# Editing a minibinder against a DUF5133 protein

The target is a DUF5133 domain-containing protein from Streptomycetaceae.

Target sequence: MPLIDFHVLRELVAEHDRLTDGLLLASGTPEWRRRLEDLQYTVCVYTGVRDPQQALSHARRLLADRARRAEA

Starting binder sequence: DFEIMLRYIRDAMFFAEDAEEDLSESRMKHLVRFFDFFADNFFDFVEDIQENEDELSDEELEEAKYIIEQRDDIKAIRKKLRRRLRRLRQ

This is the structural model for those sequences.
């Protein structure tokens, strides 16, 4: 029984990567910052990790582990 | 696994308690989505425990009792979070 909604988690990490990939061109806008902070909060909620950078690292590890099991 | 569910409960309750502050609609929407998913899994876990009590060790029964005791609080928190999200959306 899965206790983490991996579909949501994958979408969150992908959106975070999209926002930070174009950082130099779009950084600094209040809307961009608000979206980034909301994504970080949400990843914290889904991973149970209170620090946003640690939460993102944990999320990526969880997704990688799931992908490895699916290869079997 | 009781240990995984116990940690899941602890983390979910922490973020639900943190929601007592004013959250934006976006954050509240995601918290409610997370908590709905958590609550559904929790209720299924409780049903599985109650259907298989005869197969549990004495230690597992003690952990199961603690988990089942959280059911009413989890129902109440889900209702509270849903109500708050509805107010934010009007």
């Amino acid at each position: 029984m899965p206790l983490i909604d991996f579909h949501v988690l994958r979408e969150l990490v992908a959106e975070h990567d999209r926002l930070t990939d174009g950082l130099l061109l779009a950084s600094g806008t209040p809307e961009w910052r608000r979206r980034l902070e909301d994504l970080q909060y949400t990843v914290c909620v889904y991973t149970g990790v209170r620090d946003p950078q640690q939460a993102l690292s944990h999320a990526r590890r969880l997704l990688a582990d799931r992908a490895r099991r699916a290869e079997a | 696994d009781f240990e995984i569910m116990l940690r899941y409960i602890r983390d979910a309750m922490f973020f639900a308690e943190d929601a007592e502050e004013d959250l934006s609609e976006s954050r509240m929407k995601h918290l409610v989505r997370f908590f709905d998913f958590f609550a559904d899994n929790f209720f299924d876990f409780v049903e599985d425990i109650q259907e298989n009590e005869d197969e549990l060790s004495d230690e597992e029964l003690e952990e199961a009792k603690y988990i089942i005791e959280q059911r009413d609080d989890i129902k109440a928190i889900r209702k509270k979070l849903r109500r708050r999200l509805r107010r934010l959306r009007q």

All structures and binding outcomes here are computed predictions, not laboratory measurements.

## Step 1: R27M and R33M

Variant R27M/R33M behaves as a severely compromised binder in the prediction. In the starting design, R27 on helix 2 forms a salt bridge with target D38 and rests against target Y41, while R33 meets target V8. Methionine keeps a long side chain but removes the charge, and the variant has no reliable placement. Losing the salt bridge is a plausible cause, though the edits are not separated. The starting design remains the current lead.

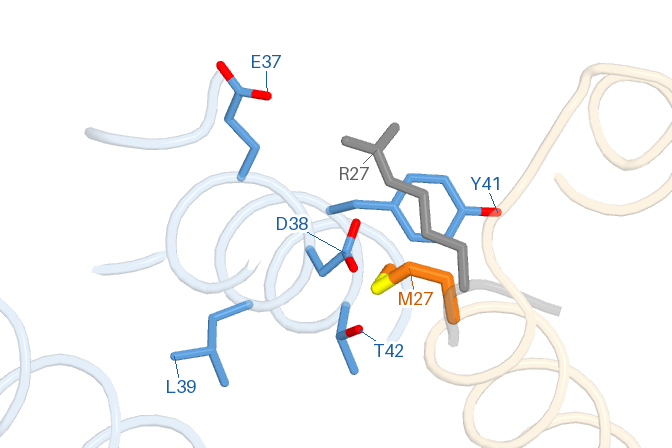
R27M overlaid on the earlier pose near target D38 and Y41, with the old side chain gray, the new one orange and target residues blue. Each close-up shows one of several predicted models, with close polar atoms joined by dashes; only those that persist from model to model count as bonds in the text.

## Step 2: Y8D and R33Q

If Y8D and R33Q are introduced, the predicted verdict for binding is impairment. Binder Y8, on helix 1, hydrogen bonds to the backbone of target L3, and binder R33 lies against target V8. The variant's position is uncertain, but a short, charged aspartate probably suits the nonpolar target L3 and I4 poorly. Neither edit is kept.

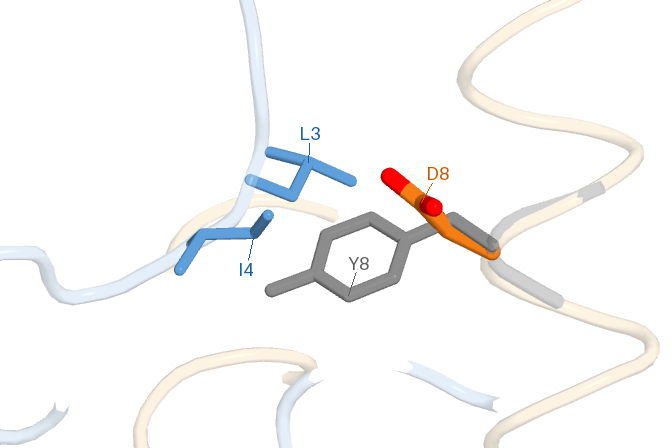
Y8D beside target L3 and I4.

## Step 3: F14W

Honestly, the F14W mutant looks like a step backward in the model. Binder F14, on helix 1, lies against target R50, and aromatic rings often pair well with arginine. Tryptophan is also aromatic, yet gives no dependable complex, so its larger ring system may not fit here. F14 stays.

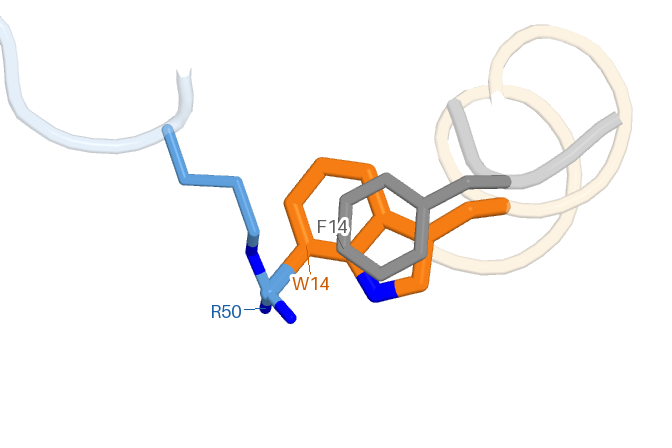
F14W beside target R50.

## Step 4: R27N and F37N

Variant R27N/F37N is modelled as a much weaker binder. Asparagine can neither reproduce the salt bridge from binder R27 to target D38 nor supply the broad ring that binder F37, on helix 2, lays across target L3, I4 and D5. Either loss could explain why no clear binding mode emerges. Both edits are dropped.

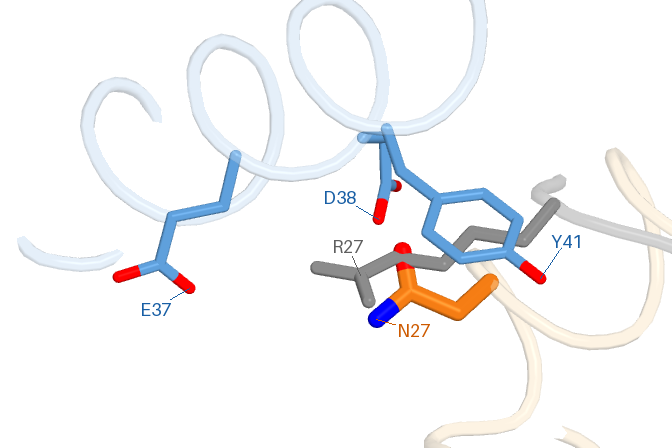
R27N near target E37, D38 and Y41.

## Step 5: R33N and F34W

With R33N and F34W introduced, binding is expected to suffer. Binder R33 contacts target V8, while its neighbour F34 sits on target V45 and Y46 and makes a backbone hydrogen bond to Y46. Tryptophan may crowd this patch, although the complex is too uncertain to show it and R33N could contribute. The current lead is unchanged.

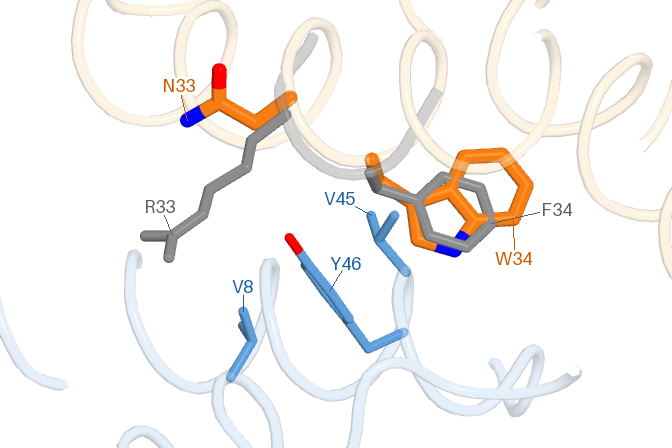
F34W and R33N near target V8, V45 and Y46.

## Step 6: Y8F

The Y8F mutant looks like an improvement in predicted binding. Removing the hydroxyl costs the hydrogen bond to the target L3 backbone, but the ring now settles against target L3 and I4. Binder F37 also picks up target P2. Nonpolar packing on this loop appears to be worth more than that hydrogen bond. Y8F is carried forward into the current lead.

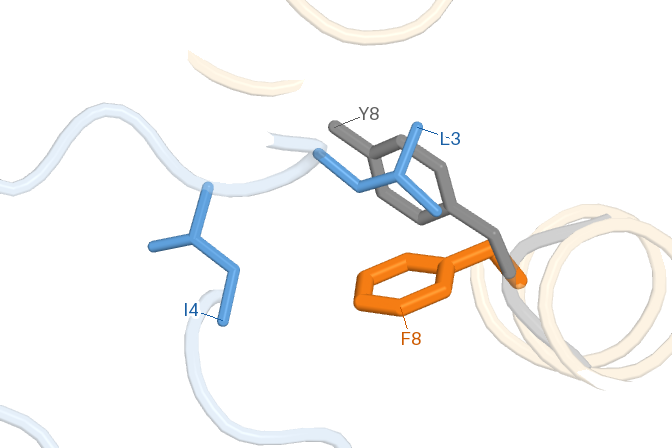
Y8F beside target L3 and I4.

## Step 7: L23I and D44E

Variant L23I/D44E behaves as a greatly improved binder in the model. Binder residue 23, in a loop, only grazes target Y41 before and after, and residue 44, on helix 2, likewise only brushes target M1. These contacts do not explain the gain. Glutamate favors helices more than aspartate does, and isoleucine may restrict the loop, but both ideas are conjecture. The two edits join Y8F in the current lead.

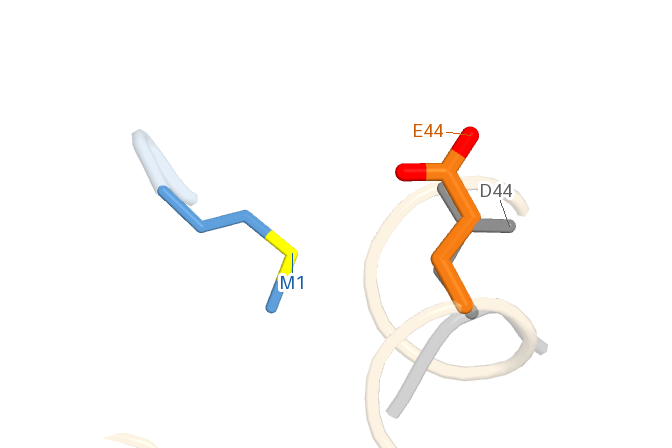
D44E near target M1.

## Step 8: M5K, F15Y, F37Q and E44Y

If M5K, F15Y, F37Q and E44Y are introduced, the computed verdict is severe impairment. In the current lead, M5 and F37 both contact target L3, F15 on helix 1 covers target C44, V45 and G48, and E44 is peripheral. The variant cannot be placed with confidence. Added charge and polarity at nonpolar contacts probably hurt, though no single edit can be blamed. None is kept.

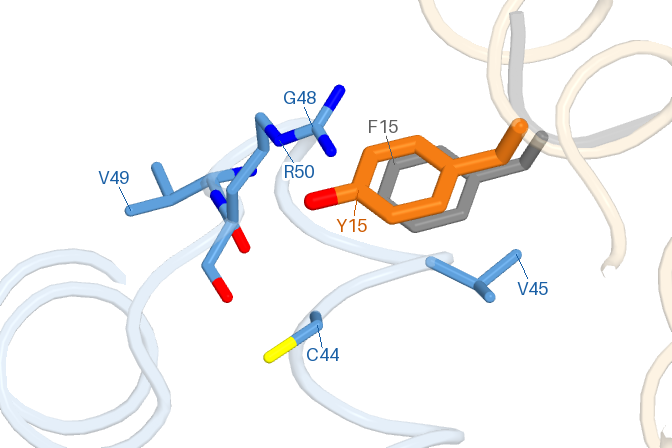
F15Y near target C44, V45, G48 and R50.

## Step 9: F8D, L31A, R33P and F38L

Honestly, the F8D/L31A/R33P/F38L mutant looks like a major setback in the prediction. It removes the binder's ring from target L3 and I4 and shortens binder L31, which rests on target V45. Binder R33 and F38 have little or no target contact, but proline could disrupt helix 2. No trustworthy complex results, perhaps because both fold and interface suffer. The current lead stands.

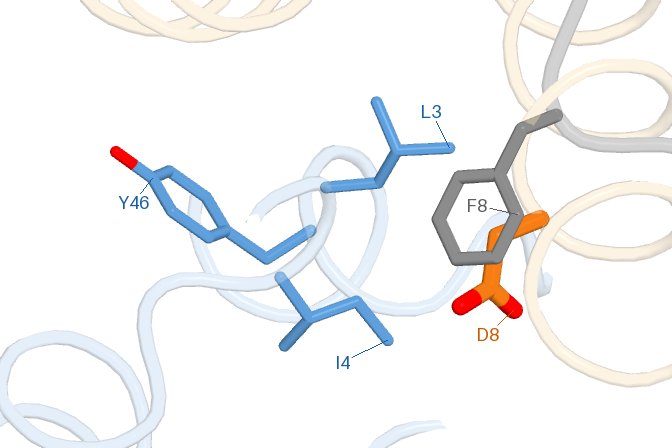
F8D near target L3, I4 and Y46.

## Step 10: I23V and N41Y

Variant I23V/N41Y is predicted to be a badly compromised binder. Binder I23 hardly reaches target Y41, whereas binder N41, on helix 2, contacts target M1 and hydrogen bonds to the target P2 backbone. A bulky tyrosine seems unlikely to preserve that geometry, but the new contacts are unresolved and I23V may also matter. Both edits are set aside.

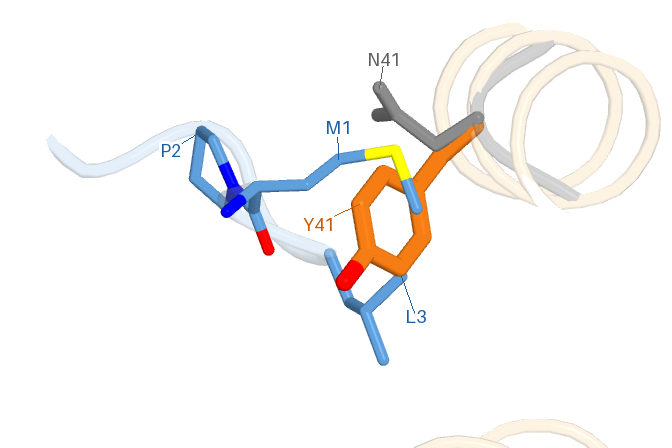
N41Y overlaid on the earlier pose near target M1, P2 and L3.

## Step 11: F8Y and F37H

If F8Y and F37H are introduced, the modelled verdict is impairment. Binder Y8 regains its hydrogen bond to the target L3 backbone but leaves target I4. Binder H37 hydrogen bonds to the backbone of target P2 and L3, and its packing shifts from target L3, I4 and D5 to M1 and D5. Binder N41 replaces binder M5 against target L3. Again, hydrogen bonds seem a poor trade for nonpolar coverage of this loop. Both phenylalanines stay.

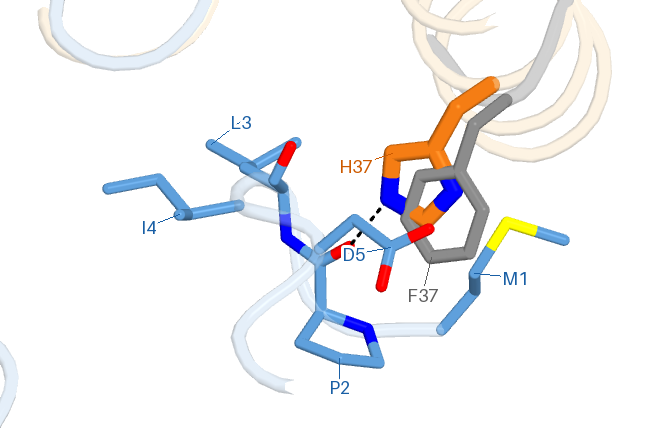
F37H along target M1 through D5.

## Step 12: F14Y

Honestly, the F14Y mutant looks like a wash in the prediction. Tyrosine leans on target R50 just as phenylalanine does. Together with step 3, this suggests that the site accepts a single ring, with or without a hydroxyl, more readily than tryptophan. The current lead keeps F14.

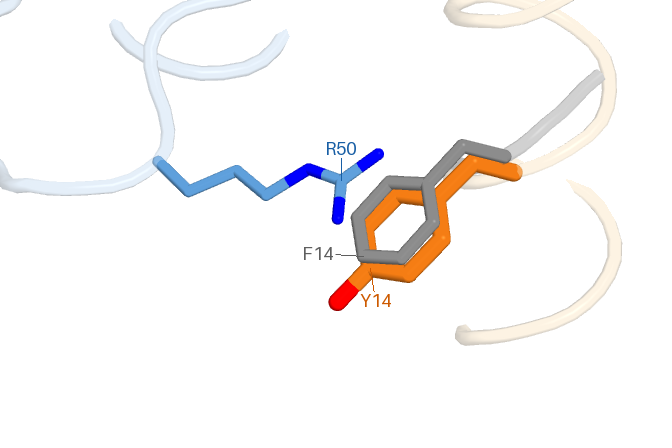
F14Y beside target R50.

## Step 13: R27Q, R33K, F37N and E53L

Variant R27Q/R33K/F37N/E53L behaves as a far poorer binder in the model. Binder R33 is marginal to the interface and E53 makes no lasting contact. The likelier causes are the loss of the charge facing target D38 and of the ring over target L3, I4 and D5. As in step 4, no convincing arrangement appears, and nothing is carried forward.

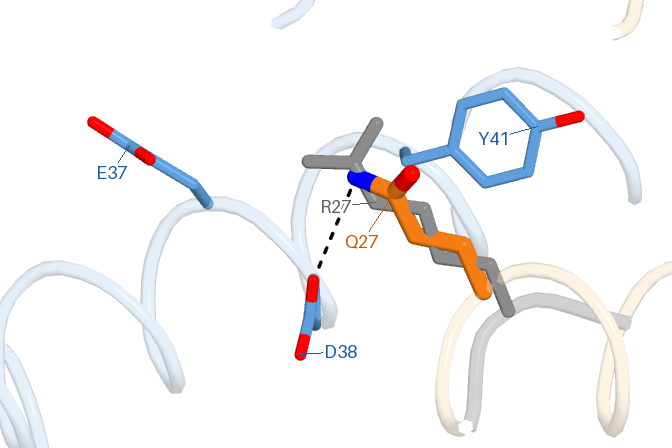
R27Q near target E37, D38 and Y41.

## Step 14: R27Q and E63L

With R27Q and E63L introduced, the expected verdict is heavy impairment. Binder Q27 still lies against target D38 and Y41, but a hydrogen bond to D38 replaces the salt bridge. Binder S24 also gains a hydrogen bond to D38. Neutral partners apparently cannot stand in for the charge, although E63L, away from the target on helix 3, could affect the fold. Both are dropped.

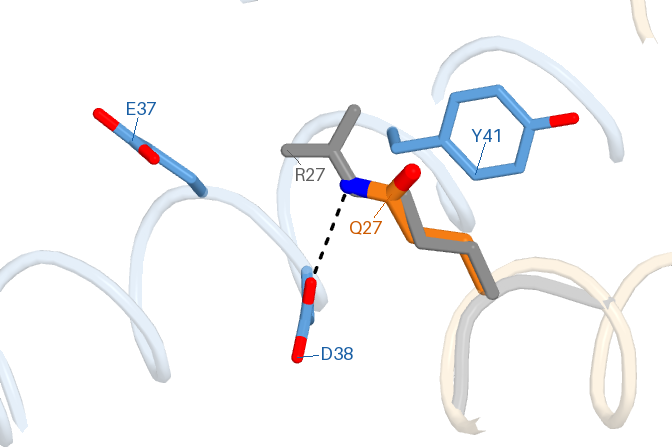
R27Q with target E37, D38 and Y41.

## Step 15: I4V, L31I, R33K and E44D

The I4V/L31I/R33K/E44D mutant looks like a long step backward in computed binding. Binder residue 31 moves from target V45 to target Y41, and binder D11 loses target G48. Binder K33 settles on target V8, D44 gives up a faint contact with target M1, and V4 still just skims target L3. Conservative edits can evidently add up, with the shift at 31 and the reversal of D44E both plausible contributors. None is retained.

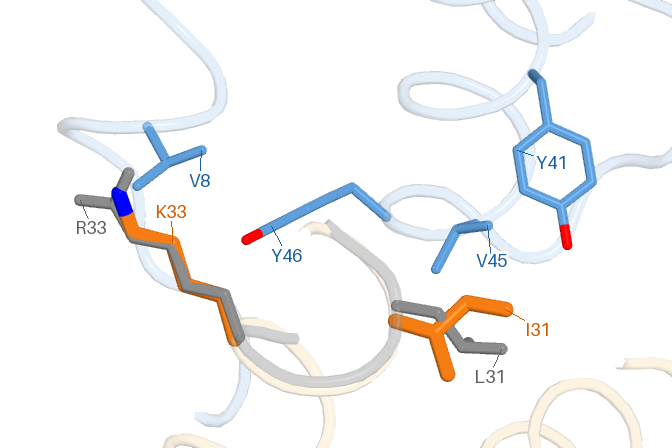
L31I and R33K near target V8, Y41, V45 and Y46.

## Step 16: S26L and F37M

Variant S26L/F37M is modelled as a strongly compromised binder. Binder L26, on helix 2, makes fuller contact with target D38 than serine does, but offers that carboxylate only nonpolar surface. Binder M37 keeps target I4 and D5 and loses L3. Although binder N41 gains target L3, binder M5, F8 and D11 lose target L3, I4 and G48, respectively. A flexible methionine may support this network less well than a flat ring. The current lead holds.

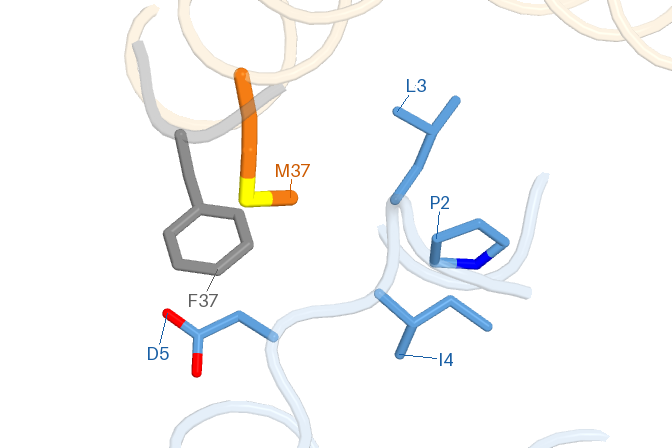
F37M near target P2, L3, I4 and D5.

## Step 17: S26N and F34L

If S26N and F34L are introduced, predicted binding falls sharply. Binder S26 only brushes target D38, so suspicion falls mainly on removing the F34 ring from target V45 and Y46. There is no reliable complex to inspect. Both larger and smaller replacements at 34 accompany losses, though neither is tested alone. These edits are discarded.

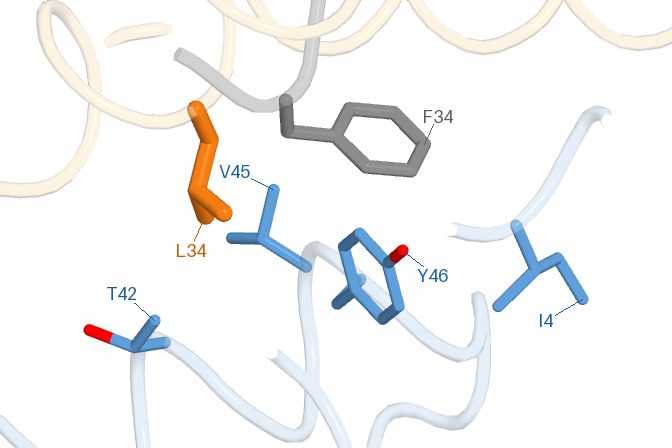
F34L near target I4, T42, V45 and Y46.

## Step 18: L31F and E44W

Honestly, the L31F/E44W mutant looks like a large step backward in the model. Binder F31 stays on target V45, W44 rests on target M1, and I23 closes on target Y41. However, binder D11 and F15 both lose target G48. The added bulk on helix 2 may push helix 1 away from that target loop. Neither edit is kept.

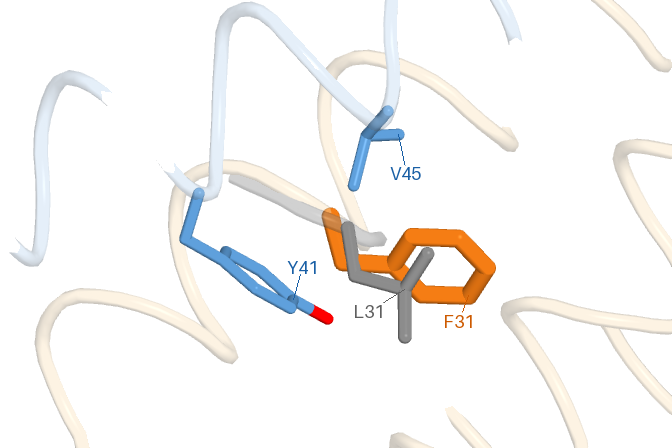
L31F near target Y41 and V45.

## Step 19: F14Y, H30A, R33N and D40E

Variant F14Y/H30A/R33N/D40E behaves as an improved binder in the prediction. Binder Y14 keeps target R50, and A30 on helix 2 keeps target T42. Binder N33 leaves target V8 and only grazes Y46, while residue 40 still has no regular partner. Elsewhere, binder F15 gains target R50 and F34 recovers its backbone hydrogen bond to target Y46, although binder R10 brings a like charge near R50.

Smaller side chains at 30 and 33 may let helix 2 seat better. F14Y alone is neutral in step 12, and the other edits are not isolated, so the credit belongs to the set. All four enter the current lead.

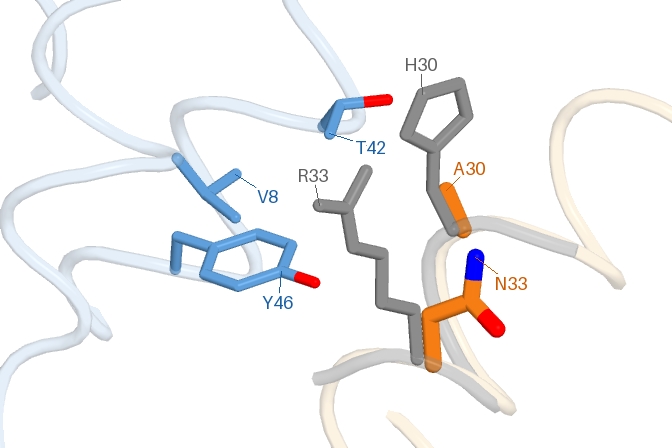
H30A and R33N near target V8, T42 and Y46.

## The final design

The best design overall carries Y8F, F14Y, L23I, H30A, R33N, D40E and D44E. It is predicted to bind far better than the start, with a confidently modelled interface.

Final binder sequence: DFEIMLRFIRDAMYFAEDAEEDISESRMKALVNFFDFFAENFFEFVEDIQENEDELSDEELEEAKYIIEQRDDIKAIRKKLRRRLRRLRQ

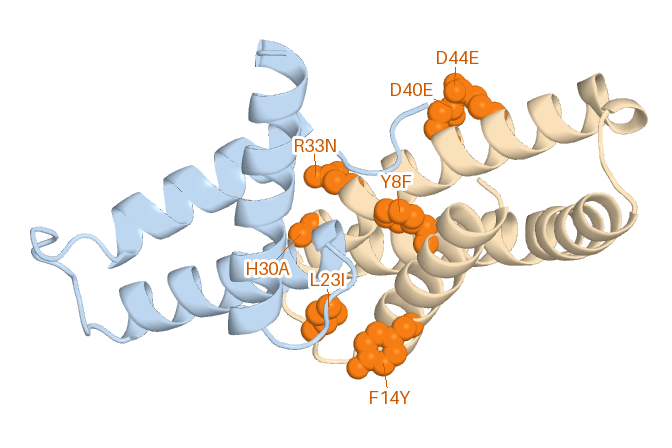
The final complex, with the target pale blue, the binder pale orange and side chains that differ from the start as orange spheres.

## What this target wants from a binder

The predictions favor a largely nonpolar face spanning two binder helices. Phenylalanines at binder positions 8 and 37 cover the target loop around L3 and I4. Binder F15, L31 and F34 surround target V45, and phenylalanine or tyrosine at 14 meets target R50. The favored polar anchors are binder R27, pairing with target D38, and binder N41, hydrogen bonding to the target P2 backbone.

At the binder's margins, the predictions prefer I23 with E44, and the set containing A30, N33 and E40, though only as combinations. They disfavor tryptophan at 14. Mostly from grouped edits, they also argue against neutralizing R27, putting polar groups at 8 or 37, reshaping 31, 34, 37 or 41, placing proline in helix 2, and losing contact with target G48.